# Changing a nanobody against Spiroplasma YbeY

YbeY is a bacterial endoribonuclease involved in ribosomal RNA maturation, and our target comes from Spiroplasma. The site spans several strands and their neighboring helices and loops, mixing hydrophobic side chains with polar and acidic ones.

Target sequence: MKDLLEFNYQTDEDLIGYELLFNNLLKSTKEILKIDQILSLSVNYIDPLNSKELNNNYRGKDYVGDVISFPIDDDFGIYEQLGFKEIGDIFITFDEAQRKAQKYNHSIKEEMAWLFTHGLLHILGYDHETSEEDEKEMFELTNKILEKQNLEYIMPY

Starting nanobody: QVKLQESGGGLVQPGGSLRLSCASSVPLFFIHLMGWYRQAPGKQRELVAGIISPRRPFYADSVKGRFTISRDDAKNTVFLQMNSLTTEDTAVYYCNAVAPDGYKLKPYWGQGTQVTVSS

Predicted complex (target, then binder):
């Protein structure tokens, strides 16, 4: 049974071409982390105003985020009874990804792959904000996953 | 905070239909899941139907083929069309949402609407 990666398009850009890439990144992530469960999650493309609204209303931040992710705890075990595990939502602001790719001289494909993988690792429980060691582990893991898809992301610092 | 307001409950004869509505205080595209649970007197609250954003409905076996869940993003509202009702469908129906709260998704509940199926 396949993982359920749902794509929700709240903007007019034609972004359907990233669906295969993100599914492949999900498979690579599961392989590296040795995850056997059928996973269900969403990627939601939003505009900058909705991104800022999400950050402001739910996370206490007042800026446009390039990727925002919300993990889910299945308090009821309902989704596992349906044969999959809901793990959360990833919200991507394509306009902000374009701005970063241009600013740092990355391809948009590399930027999108990084954002999705980073958001995925967050909803799987990796968090770079708790220690320098956790931050390093998460970035190394993200790069390892991108390498399986023949992609490379170089931190601009 | 997500606030949910149910409407559309009432008294109906067996074989009849009702349409429940649940209005959200926030846009539905922020909400991971909207759904309906029900609780009959003396029984535990049970899943009826849900819709994982934006178009993935799921149903309890007892209501498949009779109930249809749908959403209207422009109205911030989810609907439950209930057809071919039986007395076994008598319950309080609660709207549920799983939505952002801080850094993760959490459940929110409405106050409920009574559905009574009686001759």
């Amino acid at each position: 049974m396949k993982d359920l990666l749902e794509f929700n398009y709240q903007t007019d850009e034609d972004l359907i071409g990233y669906e295969l890439l993100f599914n492949n990144l999900l498979k690579s992530t599961k392989e590296i982390l040795k995850i056997d469960q059928i996973l269900s999650l969403s990627v939601n493309y939003i505009d900058p105003l909705n991104s800022k609204e999400l950050n402001n209303n739910y996370r206490g931040k007042d800026y446009v985020g390039d990727v925002i992710s919300f993990p889910i705890d299945d308090d009821f075990g309902i989704y596992e009874q349906l044969g999959f595990k809901e793990i959360g939502d990833i919200f991507i602001t394509f306009d902000e990804a374009q701005r970063k790719a241009q600013k740092y001289n990355h391809s948009i494909k590399e930027e999108m792959a990084w954002l999705f993988t980073h958001g995925l690792l967050h909803i799987l429980g990796y968090d770079h904000e708790t220690s320098e060691e956790d931050e390093k582990e998460m970035f190394e893991l993200t790069n390892k996953i991108l390498e399986k898809q023949n992609l490379e992301y170089i931190m601009p610092y | 905070q997500v606030k949910l307001q149910e409407s559309g409950g009432g008294l109906v004869q067996p074989g009849g239909s009702l349409r429940l509505s649940c209005a959200s205080s926030v846009p539905l595209f922020f909400i991971h899941l909207m759904g309906w649970y029900r609780q009959a007197p003396g029984k535990q609250r049970e899943l009826v139907a849900g819709i994982i954003s934006p178009r993935r409905p799921f149903y309890a076996d007892s209501v498949k083929g009779r109930f249809t869940i749908s959403r209207d993003d422009a109205k911030n509202t989810v609907f439950l069309q209930m057809n071919s009702l039986t007395t076994e469908d008598t319950a309080v129906y609660y709207c549920n949402a799983v939505a952002p709260d801080g850094y993760k998704l959490k459940p929110y509940w409405g106050q409920g609407t009574q559905v009574t199926v009686s001759s």

Numbering runs sequentially along each chain, not by an antibody scheme. All structures and binding outcomes here are computed, not measured in the lab. Each variant is compared with the parent sequence, the best design up to that point.

## S53R/L105V

Predicted binding is weaker with S53R/L105V. In CDR2, arginine trades serine's hydrogen bond to target N8 for a salt bridge with D89. In CDR3, L105 lay against target F70, P71, I72 and G88, with a backbone hydrogen bond to P71. The shorter valine loses that bond and reaches only I72 and F76.

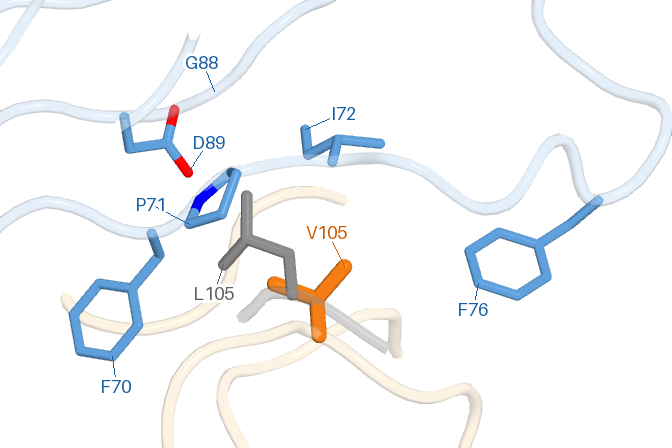
L105V near target F70, P71, I72 and F76, with the old side chain gray, the new one orange and target residues blue. Throughout, dashed lines are the polar contacts of just the one model drawn; the description keeps to bonds found in a majority of the models.

## I52A/R55P/Y103F

I52A/R55P/Y103F is predicted to be harmful. The two CDR2 positions give up only faint contacts. Phenylalanine at 103 still rests on target R59 but drops tyrosine's hydrogen bond to its backbone. Binder R56 also loses its bond to target S40.

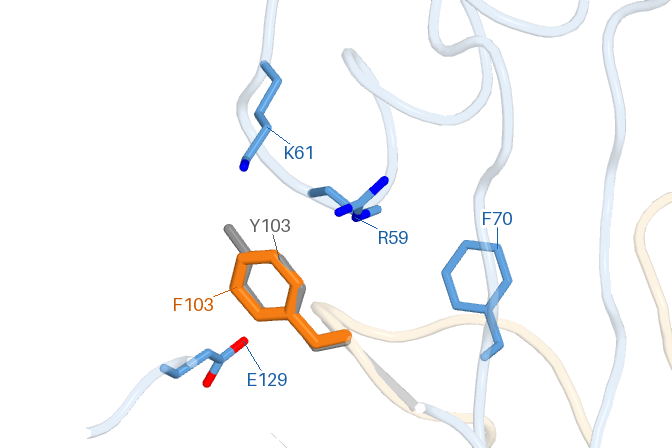
Y103F beside target R59, K61 and F70.

## F30M/L33R/V98T

Predicted affinity is about the same for F30M/L33R/V98T, so the parent stays. In CDR1, methionine leaves target N50, E53 and L54 for Y58, and R33 swaps packing on target Y79 for a salt bridge with E86. Binder R56 loses its own bridge to E86, perhaps canceling the gain. T98 keeps valine's contact with target I72.

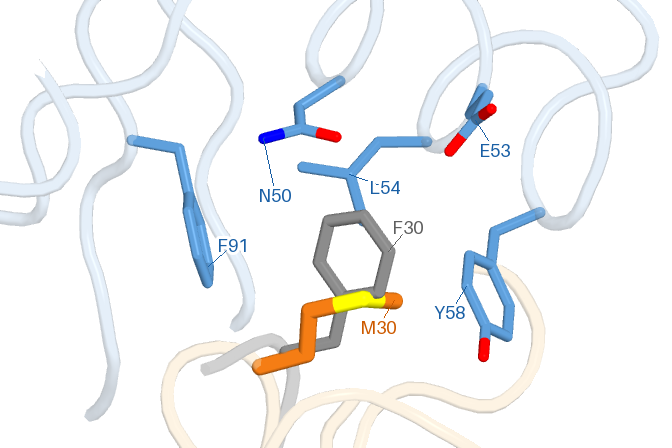
F30M among target N50, E53, L54 and Y58.

## F30Y/P54Q/K104R

F30Y/P54Q/K104R is expected to be a stronger binder and becomes the parent sequence. Y30 sits against target L54 and F91, while Q54 keeps proline's contact with target N8 but not E6. R104 preserves lysine's salt bridge to target D73 and adds a hydrogen bond to the I72 backbone. Arginine's broad, charged tip may suit this acidic loop, though no change is tested alone.

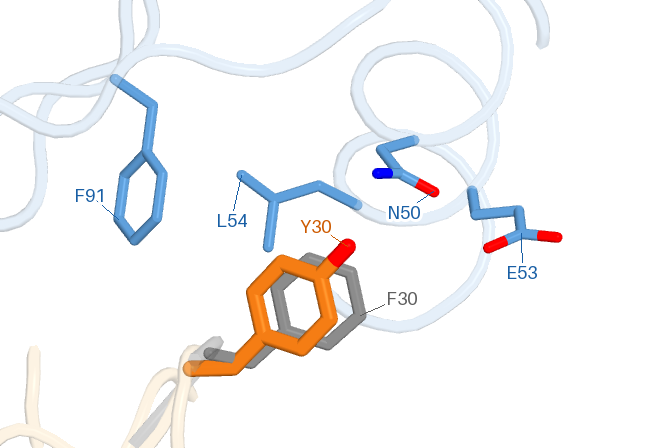
F30Y with target N50, E53, L54 and F91.

## Y30L/S53I/R104A

With Y30L/S53I/R104A, predicted affinity is much lower. Leucine holds target L54 but loses F91, isoleucine cannot make serine's hydrogen bond to target N8, and alanine gives up the D73 salt bridge. All three loops lose contacts.

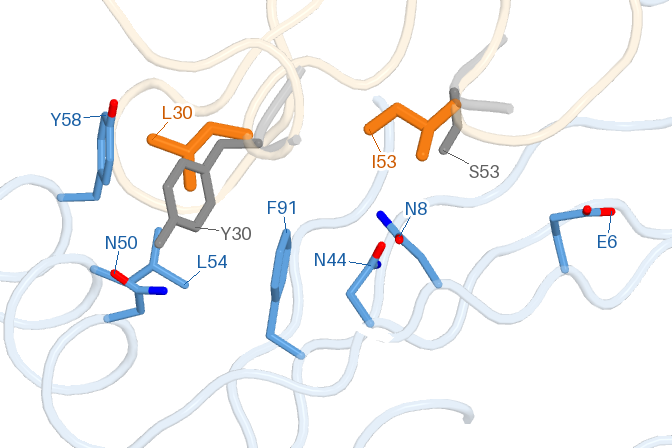
Y30L and S53I near target N8, N44, L54 and F91.

## L33V/R104P

L33V/R104P is predicted to be very harmful. Valine only grazes target Y79, where leucine made firm contact. Proline loses arginine's salt bridge and hydrogen bond to the target's I72–D73 stretch, again suggesting that a long, positive side chain fits here.

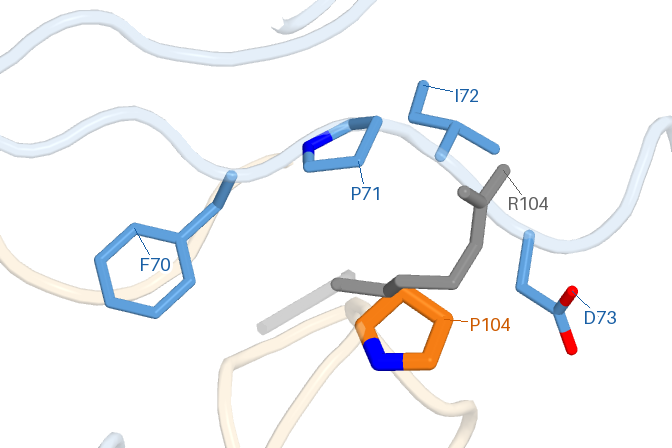
R104P beside target P71, I72 and D73.

## R55S/Y103F/L105W

R55S/Y103F/L105W is expected to be a far weaker binder. The model cannot place it reliably, so its contacts are unknown. In the parent, R55 has no stable contact, Y103 touches target R59 and K61, and L105 nestles against F70 through I72, where tryptophan may be too bulky.

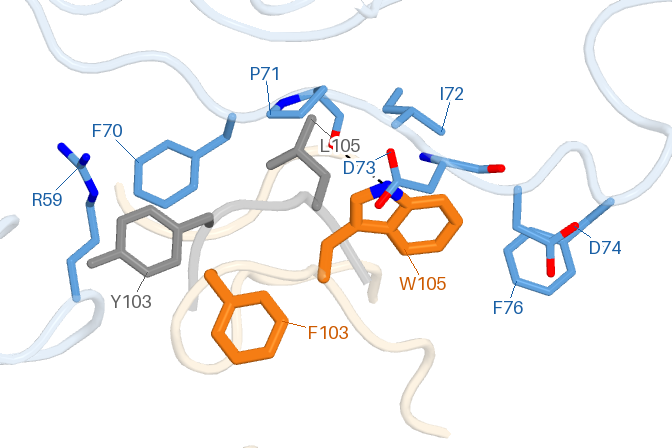
L105W and Y103F near target R59, F70, P71 and I72.

## F29I/Y103D

F29I/Y103D is predicted to be helpful and is carried forward. Isoleucine retains target Q10 but gives up N44, I46 and F91. Aspartate leaves target R59 and K61 and makes only glancing contacts. These losses don't explain the result, but binder Y30 now packs against and hydrogen-bonds to target N50. A smaller neighbor may let it settle against that helix.

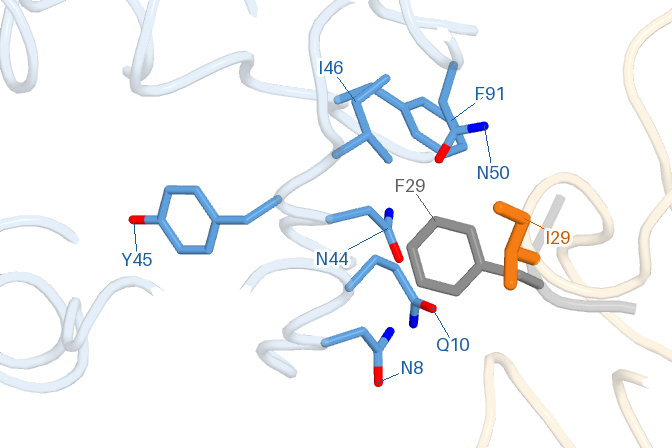
F29I near target Q10, N44, I46 and F91.

## L33Y/P57I/D101G

Predicted binding is stronger with L33Y/P57I/D101G, the next parent sequence. Tyrosine shifts position 33's packing from target Y79 to I78, and binder Q54 gains a hydrogen bond to target N44. Position 57 has no stable contact before or after, and 101 still just brushes target Y58, so any benefit from them is probably indirect.

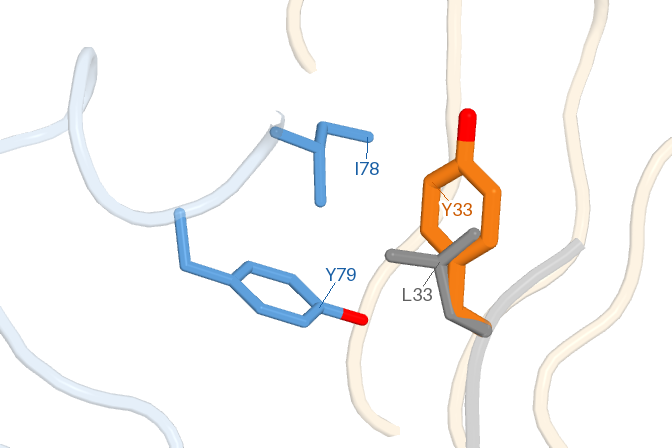
L33Y beside target I78 and Y79.

## Y30R/R104W/L105A

Y30R/R104W/L105A has much lower predicted affinity, and its pose shifts. Arginine replaces tyrosine's hydrogen bonds and packing along target N50, E53 and L54 with a salt bridge to E53. Tryptophan covers target D73 but cannot pair with its charge. Alanine keeps the backbone bond to target P71 while losing packing on P71 and G88.

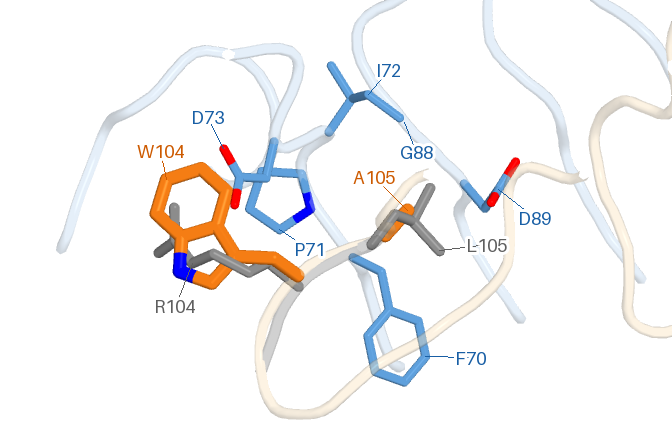
L105A and R104W along target F70, P71, I72 and D73.

## Y30S/L105I

Y30S/L105I is predicted to be strongly harmful, and no dependable complex emerges. Serine is probably too short to span target N50, E53 and L54 as tyrosine does. Isoleucine branches closer to the backbone than leucine and may fit poorly against target F70 through I72.

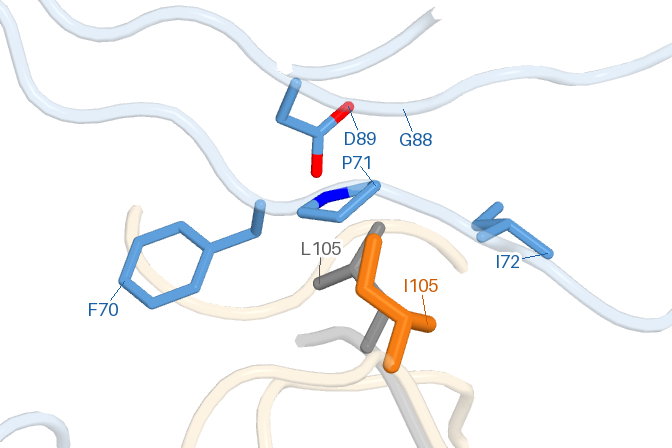
L105I near target F70, P71, I72 and G88.

## P100L/K106R

Predicted binding is far weaker for P100L/K106R. Leucine touches target Y58 and F70 as proline did, and R106, where lysine only grazed target F76, gains a salt bridge to D73. Yet binder Y30 loses its hydrogen bonds to target N50 and E53. Proline's rigidity may help position the whole interface.

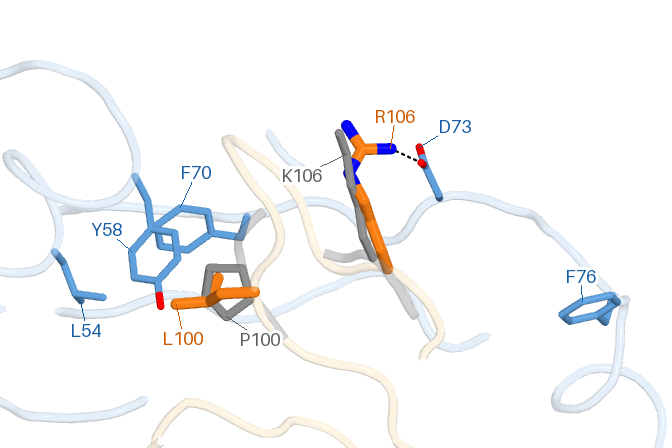
P100L and K106R with target Y58, F70, D73 and F76.

## Y30L/S53E/P100L

Y30L/S53E/P100L is expected to be a much weaker binder. L30 loses tyrosine's hold on the target helix, while L100 still meets target Y58 and F70. Where serine made only light contact, glutamate hydrogen-bonds to target N8 and S42, but its charge lands near E6 and D89, which likely repel it.

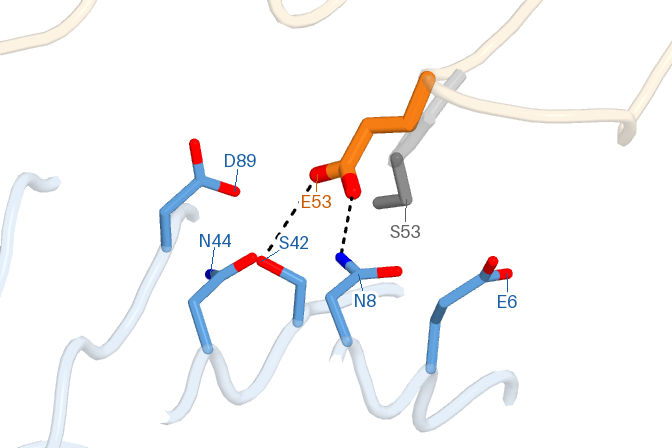
S53E among target E6, N8, S42 and D89.

## P100K/D103P/P107D

Predicted affinity is far lower for P100K/D103P/P107D, with no trustworthy pose. Charged residues replace prolines that rested on target aromatics, P100 on Y58 and F70 and P107 on F76. A new proline at the lightly engaged 103 may also reshape CDR3.

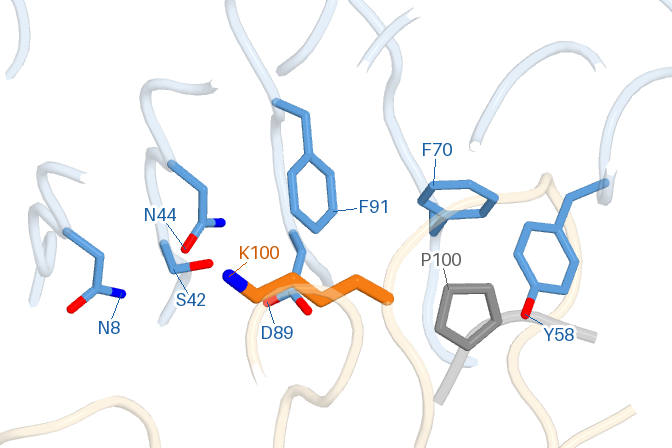
P100K, overlaid on the parent's pose, near target Y58, F70 and F91.

## H32R/G101P/G102L

H32R/G101P/G102L is predicted to be very harmful, and its placement is uncertain. H32 hydrogen-bonded to target E86 and D89, and arginine may be too long for that spot despite its complementary charge. The glycines only skimmed the target, but replacing them could restrict how CDR3 bends.

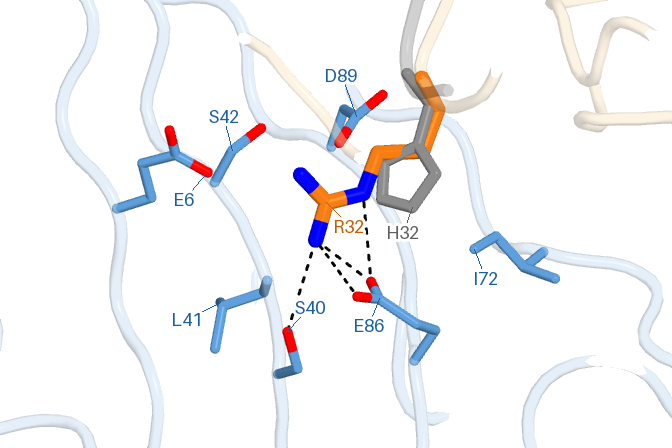
H32R near target S42, E86 and D89.

## Y30V/G101L/K106I

Y30V/G101L/K106I gives weaker predicted binding. Valine touches target L54 and Y58 but has no hydroxyl for tyrosine's bonds to N50 and E53. L101 finds no stable contact, and I106 moves from lysine's faint touch on target F76 to rest against D73.

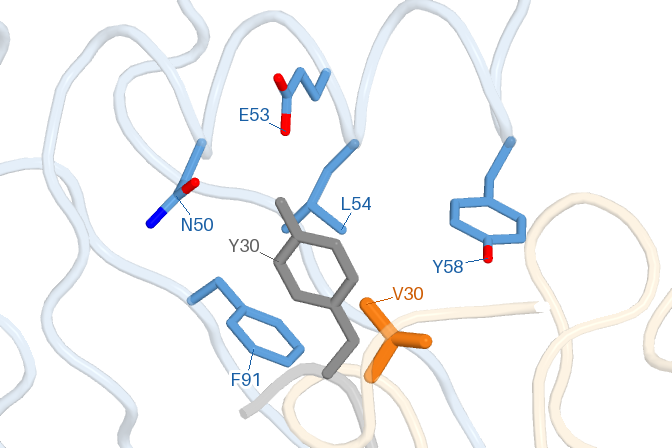
Y30V with target N50, E53, L54 and Y58.

## P100A/G101L/D103A

P100A/G101L/D103A is expected to be a far weaker binder. Local contacts explain little: A100 still meets target Y58 and F70, and 101 and 103 remain peripheral. CDR2, however, loses hydrogen bonds to target N44 and the F7 backbone, perhaps because an altered CDR3 seats the nanobody differently.

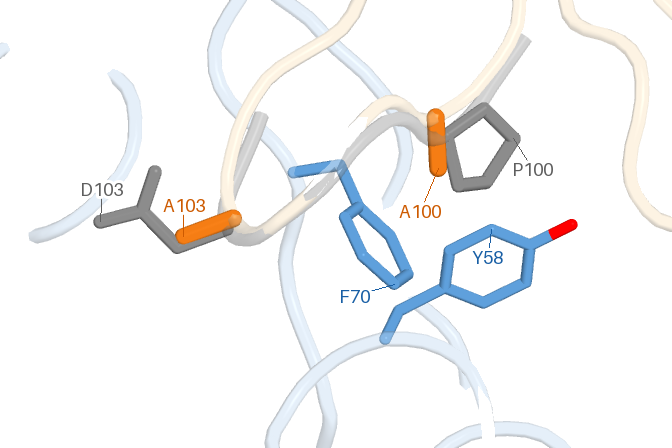
D103A and P100A near target Y58 and F70.

## The final design

The best design combines F30Y/P54Q/K104R, F29I/Y103D and L33Y/P57I/D101G. Its predicted binding is much stronger than the starting nanobody's, and its interface is modelled with confidence.

Final sequence: QVKLQESGGGLVQPGGSLRLSCASSVPLIYIHYMGWYRQAPGKQRELVAGIISQRRIFYADSVKGRFTISRDDAKNTVFLQMNSLTTEDTAVYYCNAVAPGGDRLKPYWGQGTQVTVSS

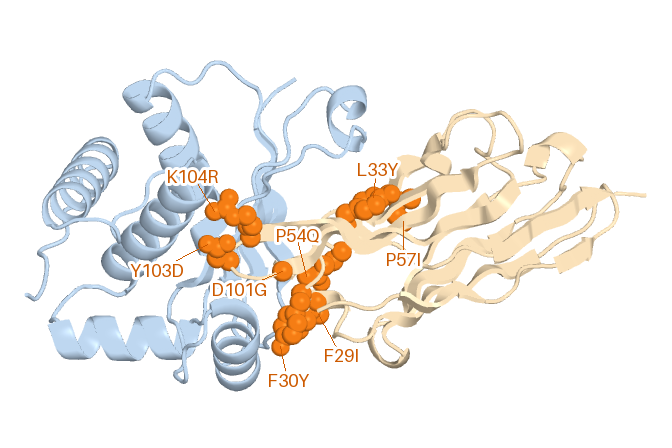
The final complex, with the target pale blue, the binder pale orange and side chains that differ from the start as orange spheres.

## What this target wants

Because changes came in groups, preferences at single positions are inferences. In CDR1, the predictions favor tyrosine at 30, which both packs and hydrogen-bonds along the target helix at N50, E53 and L54. They also favor keeping H32 against target E86 and D89, and a sizeable side chain at 33 near target I78 and Y79.

In CDR2, the favored design has a small serine at 53, Q54 bonding to target Q10 and N44, and R56 pairing with target E6 and E86. Nearby, binder L47, I52 and F58 cover the target's hydrophobic I78, Y79 and L82.

In CDR3, the predictions favor proline at 100 against target Y58 and F70, glycines at 101 and 102, a long positive residue at 104 for target D73, and leucine at 105 along target F70 through I72.

They disfavor small or branched aliphatic residues at 30, an acid at 53, and replacing P100, R104 or L105. A new salt bridge is not enough when packing or hydrogen bonds are lost elsewhere.